# Side-chain changes in a minibinder against a RimI-like enzyme

The target is a ribosomal protein S18 acetylase RimI-like enzyme from Cytophagales.

Target sequence: MNWRIVPYRTEHTESLRLVYQQARQVAFPWIDPVSFRLTDFDAVTREETVLVAVEQATPVGFIAWWPPDNFIHSLFVSPAYIGRGIGKVLLRTCLADIGRPVTLKCKAANQRALQFYYSQGWQFVEQAESPQGAYVLLTYGG

Starting design, a minibinder of 63 residues: MKPVSELTEEEKFEVGYRVKRLFARVRATRDEGERARLQAEFERWKEYYSEVLRERASRRYAG

Computed backbone of the complex, before any changes:
């Protein structure tokens, strides 16, 4: 296995800006891709806890969560690295630290991500509407 | 504490850091009396900041 999970450090920022932009462009093809800005990642690091998947020091994915609410804000893997179990290990590493129950939101149109979370033992709570489209609230451990 | 709507963006981030640090202190504190006092402080600050947290979370999707 050529990748490992490490805490976020500032030398990861530039690569993770690209990962976050590109992963959302692929995951949310119904959204205008120019709306996904490189600097969107910067707000993630100011308050959230972040773990990074690195391959030979190159960031290829991350997970970000807000520990006080047991809420996972983001889980994204570089499109070139999808299918290698990186998302699963990021999620399991977060789940070993975060409290219970855990929640996250997933776009309702993102069927691949929904099936991934269901395969990992997450359960449907509700579907809701937002200005950014329909989403599903999922829970784990509760 | 002034209304959260009057905070600058940097002040909002500073309050968020405080909430996160209090959460960590509660988890790290073994003494039950001190932990209870920290828990009450944590809950007060989290409630104060709850509107900002809700707004930021509304734009965050893990898929």
């Amino acid at each position: 296995m050529n990748w490992r999970i490490v805490p976020y450090r500032t030398e990861h920022t530039e690569s993770l800006r690209l990962v976050y932009q590109q992963a959302r462009q692929v995951a949310f093809p119904w959204i205008d891709p120019v709306s996904f800005r490189l600097t969107d990642f910067d707000a993630v690091t100011r308050e959230e806890t972040v773990l990074v998947a690195v391959e030979q020091a190159t960031p290829v994915g991350f997970i970000a969560w807000w520990p006080p609410d047991n809420f996972i804000h983001s889980l994204f893997v570089s499109p070139a690295y999808i299918g290698r179990g990186i998302g699963k290990v990021l999620l399991r590493t977060c789940l070993a630290d975060i409290g219970r129950p855990v929640t996250l939101k997933c776009k309702a149109a993102n069927q691949r991500a929904l099936q991934f979370y269901y395969s990992q033992g997450w359960q449907f709570v509700e579907q809701a509407e937002s200005p950014q489209g329909a989403y599903v609230l999922l829970t784990y451990g509760g | 504490m002034k209304p959260v709507s009057e905070l600058t963006e940097e002040e909002k981030f500073e309050v968020g850091y405080r909430v996160k640090r209090l959460f960590a202190r509660v988890r790290a504190t073994r003494d039950e009396g001190e932990r209870a006092r920290l828990q009450a402080e944590f809950e007060r600050w989290k409630e104060y900041y709850s509107e900002v947290l809700r707004e930021r979370a509304s734009r965050r999707y893990a898929g």

The binder meets the target with two helices and a short C-terminal tail. Its first helix runs past target R46 and E47, and both helices lay hydrophobic side chains on the patch formed by target W66, P67 and P68. The tail, positions 60 to 63, hydrogen-bonds backbone to backbone with the target's strand residues H73, K105 and K107.

All structures and binding effects here are computed estimates that experiments would have to confirm. Each mutant is made from, and compared with, the working design, meaning the best design so far. Mutations are always in the binder, and target residues are marked as such.

1. The first mutation is F to P at position 42, where the second helix rests a phenylalanine on target P68. By the model, this mutant is far less likely to bind, and the starting design stays. No reliable bound structure emerges. Proline removes the aromatic ring and lacks the backbone NH that a helix needs, so it probably harms both contact and fold.

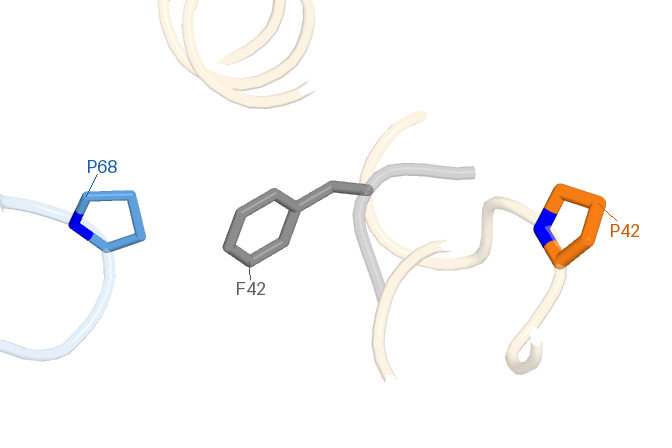
F to P at position 42 near target P68, with the old side chain gray, the new one orange and target residues blue. The close-ups each come from a single predicted structure, whose polar contacts are dashed; only those that persist from model to model count as bonds in the text.

2. Two tail mutations come together, R to H at position 60 and A to N at position 62. R60 forms a salt bridge with target E48 and leans on target H73. A62 fits against target S74 and L104, while its backbone hydrogen-bonds to target K105 and Y117. The pair makes predicted binding much less likely and is dropped. The binder cannot be placed with confidence. Asparagine may crowd the alanine's site, but either mutation could be responsible.

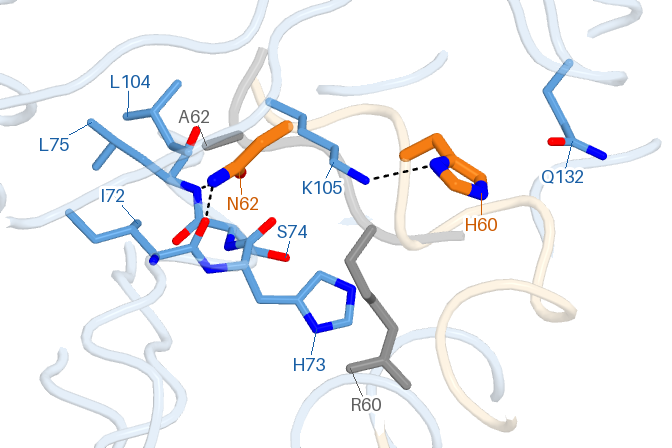
R to H at position 60 and A to N at position 62, with target H73, S74, L104 and K105.

3. F to R at position 23 replaces a first-helix ring that covers target P67 and P68. The model rates the mutant far less likely to bind, so phenylalanine stays. Its position on the target becomes uncertain. Proline rings offer a nonpolar surface, which probably cannot repay the cost of stripping water from a charged arginine.

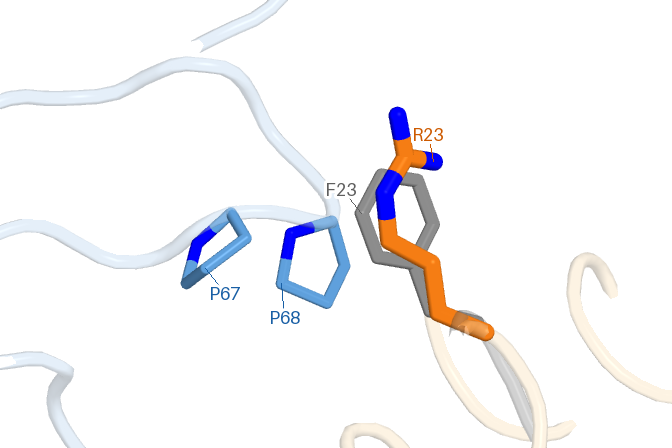
F to R at position 23, beside target P67 and P68.

4. This mutant combines F to S at position 13 with R to L at position 59. F13 lies against target R46 and E47, while R59, ending the second helix, has no lasting contact. By the model, the result is far more likely to bind, and it becomes the working design. S13 keeps both neighbours and hydrogen-bonds to target E47. L59 touches target D40, and its backbone hydrogen-bonds to target Y20. Binder Y49 and S58 gain contacts with target W66 and Q132, respectively, though binder K20 and A57 each lose a hydrogen bond. Leucine may seat the helix end and serine may suit its polar surroundings, but their contributions cannot be separated.

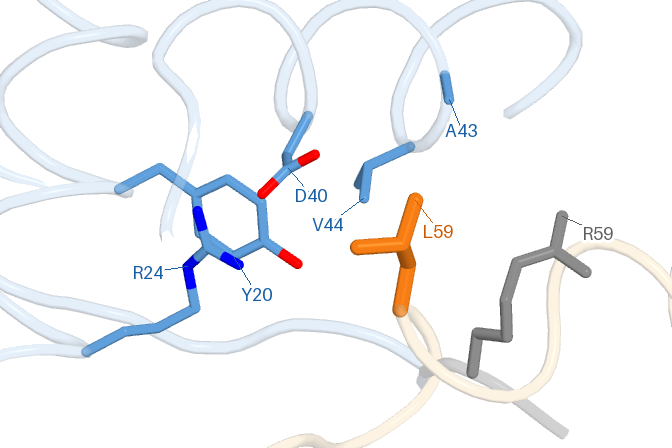
R to L at position 59, with target Y20, R24, D40, A43 and V44.

5. Y to R at position 17 alters a first-helix residue that touches target E47 and hydrogen-bonds to the backbone of target R46. Binding is more likely in the model, and R17 is carried forward. Both R17 and binder K20 now form salt bridges with target E47, while binder S13 and Y49 give up their hydrogen bonds to it. Binder L59 also reaches target V44. The glutamate appears to favor this arrangement of charged partners.

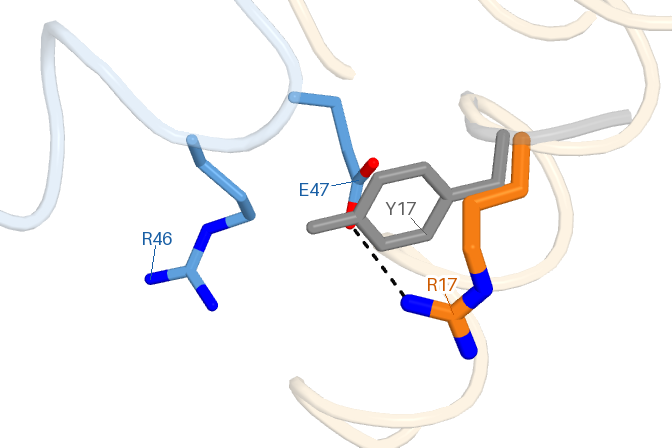
Y to R at position 17, beside target R46 and E47.

6. R to E at position 60 reverses the charge of a tail residue now lying on target F71 and H73. The mutant is much less likely to bind, according to the model, and is set aside. E60 still touches target H73, but binder L59, Y61 and G63 lose backbone hydrogen bonds. Repulsion from nearby target E48 could be unsettling the tail.

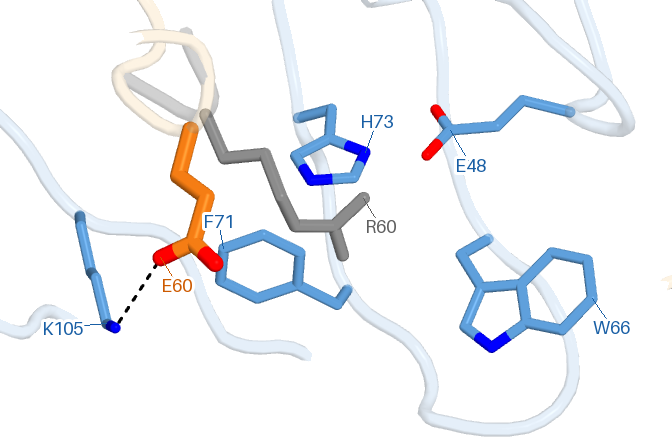
R to E at position 60, with target E48, F71 and H73.

7. R to K at position 17 puts another positive side chain where arginine pairs with target E47. The predicted likelihood of binding is about the same, and the working design keeps arginine. K17 touches target E47 without the salt bridge, while binder S13 regains its hydrogen bond there. One polar interaction may make up for the other.

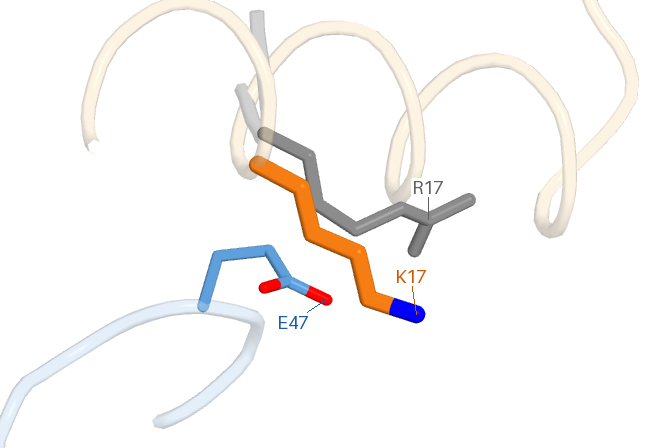
R to K at position 17, next to target E47.

8. A to M at position 62 enlarges the residue beside target S74 and L104, whose backbone now bonds to target H73, K105 and Y117. The model finds binding far less likely, so alanine remains. M62 only grazes target F28 and K107, and its neighbours Y61 and G63 lose their backbone pairing with the target. The site seems too small for methionine, which would force the tail out.

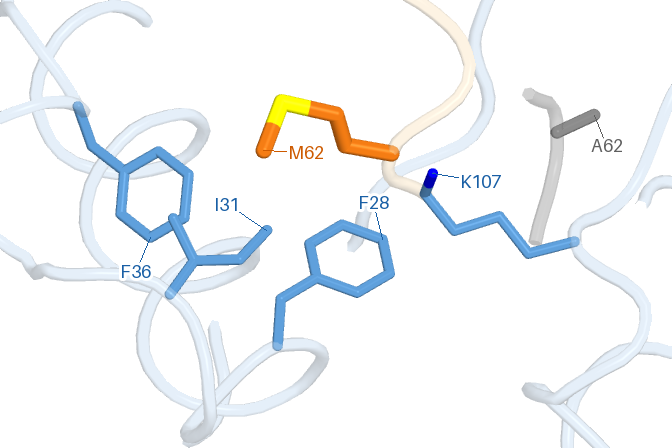
A to M at position 62, with target F28, I31, F36 and K107.

9. The second helix receives Y to F at position 49 and R to D at position 56. Y49 rests on target W66. R56 touches target A43 and hydrogen-bonds to its backbone, close to the like charge of target R46. This combination is far less likely to bind by the model and is not kept. F49 holds on to target W66 and adds target R46, whereas D56 hardly reaches target A43 or R46. Aspartate, short and poor at forming helices, is the more plausible cause, though neither mutation is tested alone.

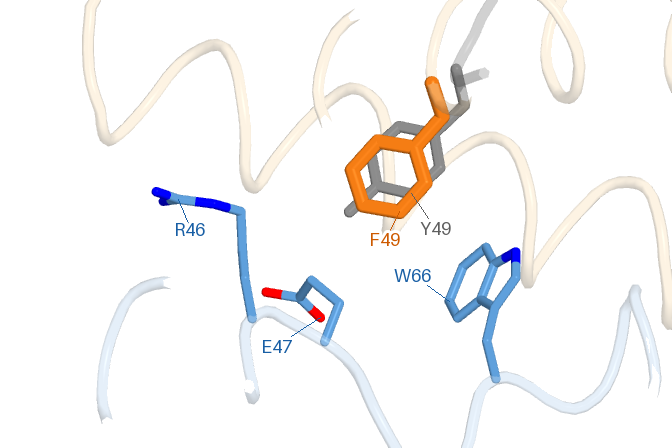
Y to F at position 49, with target R46, E47 and W66.

10. R to Y at position 60 exchanges the arginine on target F71 and H73 for an aromatic residue. The model judges this mutant more likely to bind, making it the working design. Y60 lies against target V44 and H73. Binder R56 gains contact with target R46, although binder A62 loses its backbone bond to target H73. A broad, uncharged ring probably fits between valine and histidine better than a flexible, charged chain.

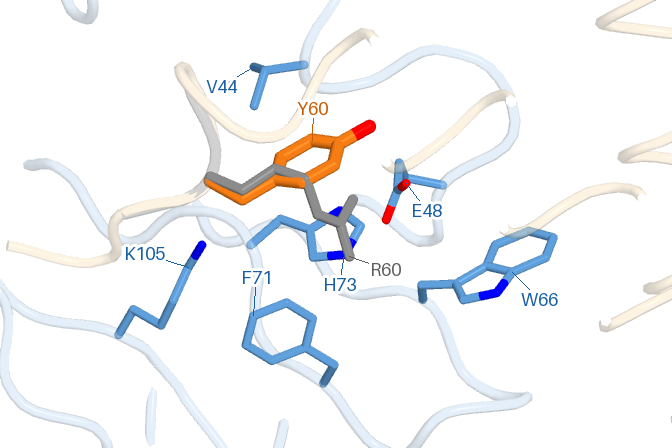
R to Y at position 60, with target V44, F71 and H73.

11. R to P at position 17 replaces the arginine that forms a salt bridge with target E47. Predicted binding becomes far less likely, and R17 is retained. The model finds no dependable placement. Since lysine loses the same salt bridge at no evident cost, distortion of the first helix by proline is the likelier explanation.

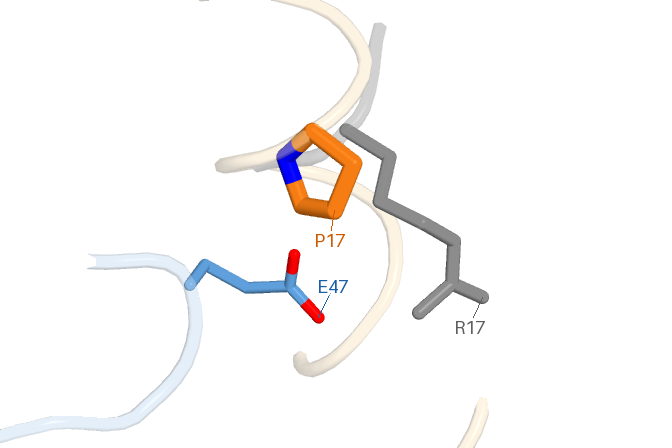
R to P at position 17, near target E47.

12. L to I at position 59 moves the branch in a side chain that touches target D40 and V44, on a residue whose backbone bonds to target Y20. By the model, the mutant is much less likely to bind, so leucine stays. I59 merely brushes target H73 and S74, and binder L53 leaves target W66. The two side chains are similar in size and hydrophobicity, which points to shape: branching next to the backbone may not fit this helix end.

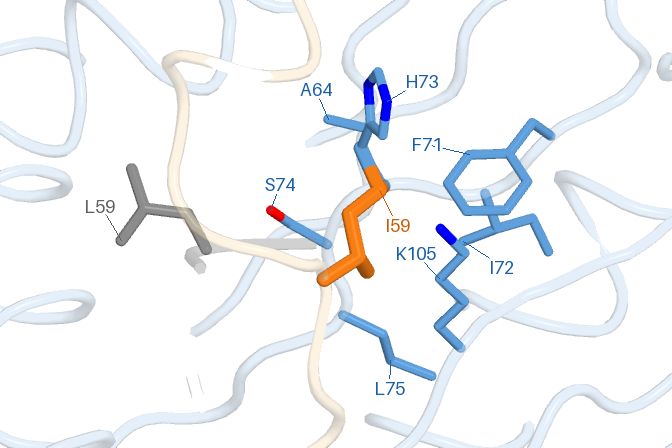
L to I at position 59, with target F71, H73 and S74.

13. F to D at position 42 is paired with R to E at position 56. F42 sits on target P68, and R56 lies against target R46 despite their shared charge. The computed outcome is a design far less likely to bind, and neither mutation is kept. E56 does form a salt bridge with target R46, but D42 has no stable contact, the binder shifts, and its L59 and Y61 lose backbone hydrogen bonds. Lost hydrophobic packing may outweigh the new charge pair, though E56 could also contribute to the shift.

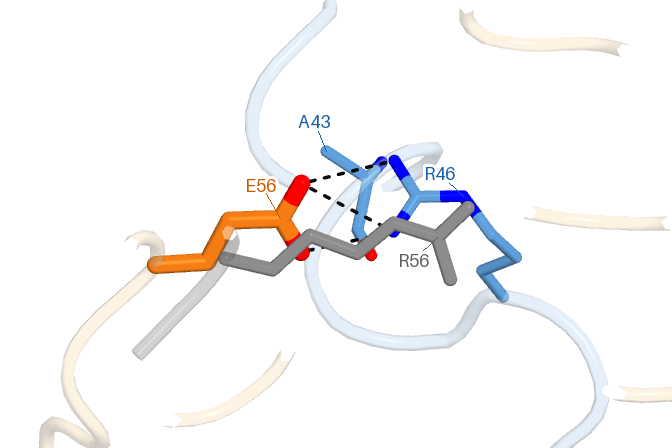
R to E at position 56, beside target A43 and R46.

14. Here L to I at position 59 comes with Y to S at position 60. L59 contacts target Y20, D40 and V44, and Y60 contacts target V44 and H73. The model makes this mutant far less likely to bind, leaving the working design unchanged. The binder moves, so that I59 meets target K107, S60 bonds to the backbone of target K105, and binder Y61 loses its pairing with target H73. The tail appears to slip out of register. Isoleucine alone is already costly, so serine's share is unclear.

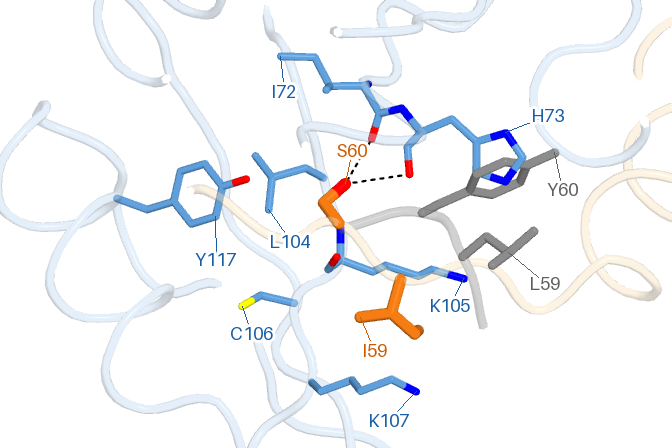
L to I at position 59 and Y to S at position 60, with target H73, K105 and K107.

15. R to Y at position 17 restores the starting residue in place of the arginine paired with target E47. Binding is far less likely by the model, and arginine stays. No trustworthy bound arrangement appears. The direction agrees with mutant 5, but the contacts do not explain the size of the drop, since earlier designs dock with tyrosine here.

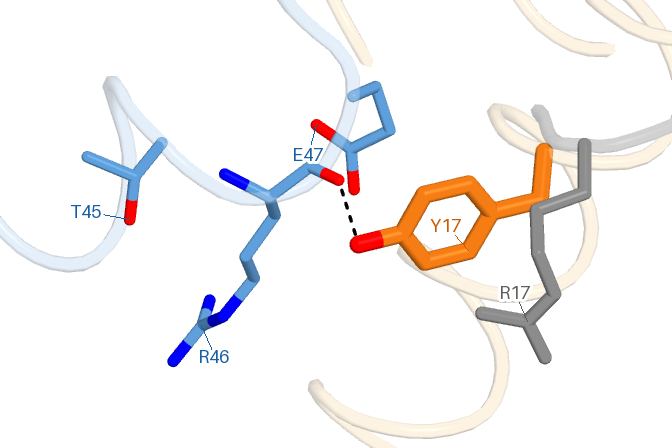
R to Y at position 17, with target T45, R46 and E47.

16. This mutant joins F to R at position 23 with Y to F at position 60. F23 covers target P67 and P68, while Y60 touches target V44 and H73. In the model it is much less likely to bind, and it is discarded. As in mutant 3, the binder has no well-defined placement, suggesting that arginine at the proline patch is the main cause.

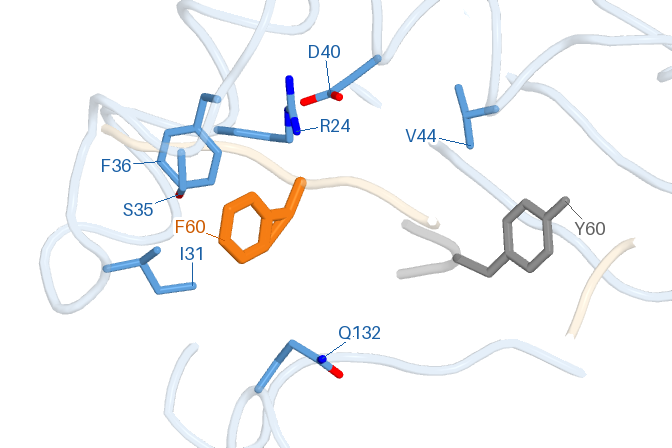
Y to F at position 60, with target R24, D40 and V44.

17. S to D at position 58 adds a negative charge where the second helix touches target Q132. The model finds the mutant about as likely to bind, and serine is kept. D58 only skims target Q132. Binder R56 trades target R46 for a salt bridge with target D40, and binder L53 moves from target W66 to target H73. These exchanges may roughly cancel.

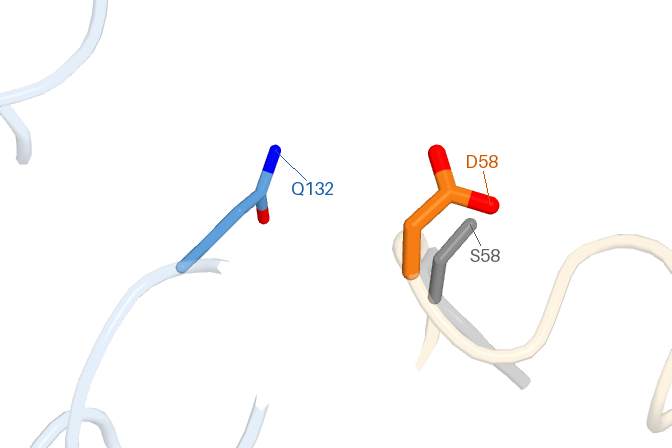
S to D at position 58, next to target Q132.

18. Y to F at position 60 and Y to F at position 61 remove both tyrosine hydroxyls from the tail. Y60 touches target V44 and H73. Y61 lies on target K105, K107 and Y135, hydrogen-bonds to target S130, and pairs its backbone with target H73. The modelled likelihood of binding is essentially unchanged, so the tyrosines remain. Both rings keep their packing, F60 adds target F71, and F61 retains the backbone pairing while losing the bond to target S130. The rings seem to matter more than the hydroxyls.

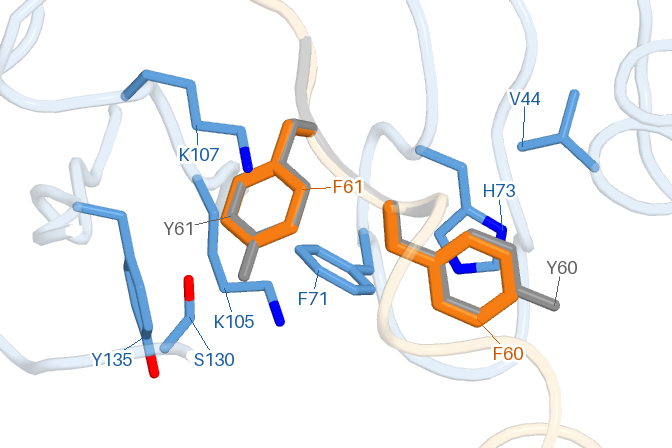
Y to F at positions 60 and 61, with target V44, H73, K105, S130 and Y135.

The best design overall is mutant 10, which by the model is far more likely to bind than the starting design and has a confidently predicted interface. It carries F to S at position 13, Y to R at position 17, R to L at position 59 and R to Y at position 60.

Final sequence: MKPVSELTEEEKSEVGRRVKRLFARVRATRDEGERARLQAEFERWKEYYSEVLRERASLYYAG

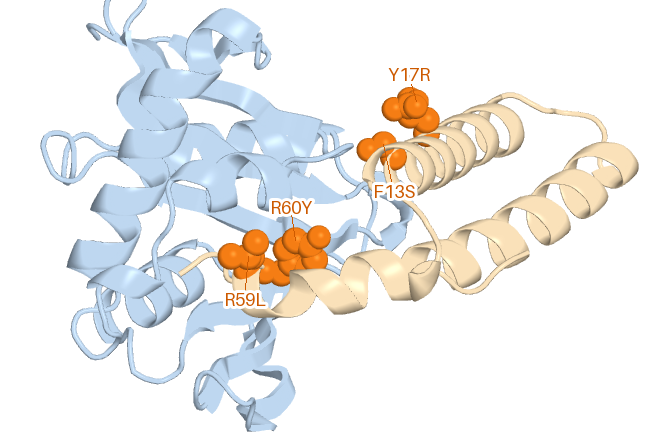
The final complex, with the target pale blue, the binder pale orange and side chains that differ from the start as orange spheres.

For this target, the predictions favor a tail whose backbone pairs with target H73, K105 and K107. That arrangement does best with leucine at binder position 59, aromatic rings at 60 and 61, and a small alanine at 62. Tyrosine and phenylalanine serve about equally as the rings, whereas isoleucine at 59, glutamate at 60 and methionine at 62 each make predicted binding far less likely.

Along the helices, the predictions favor hydrophobic cover for target W66, P67 and P68, supplied by binder V19, F23, F42, Y49 and L53, with binder K46 pairing with target D69 alongside. Target E47 is best met by arginine or lysine at binder position 17, supported by binder K20. Position 58 accepts serine or aspartate. The changes to avoid are proline within the helices and charge against the target's proline patch. Acidic residues at binder position 56 also call for caution, although they appear only alongside other mutations.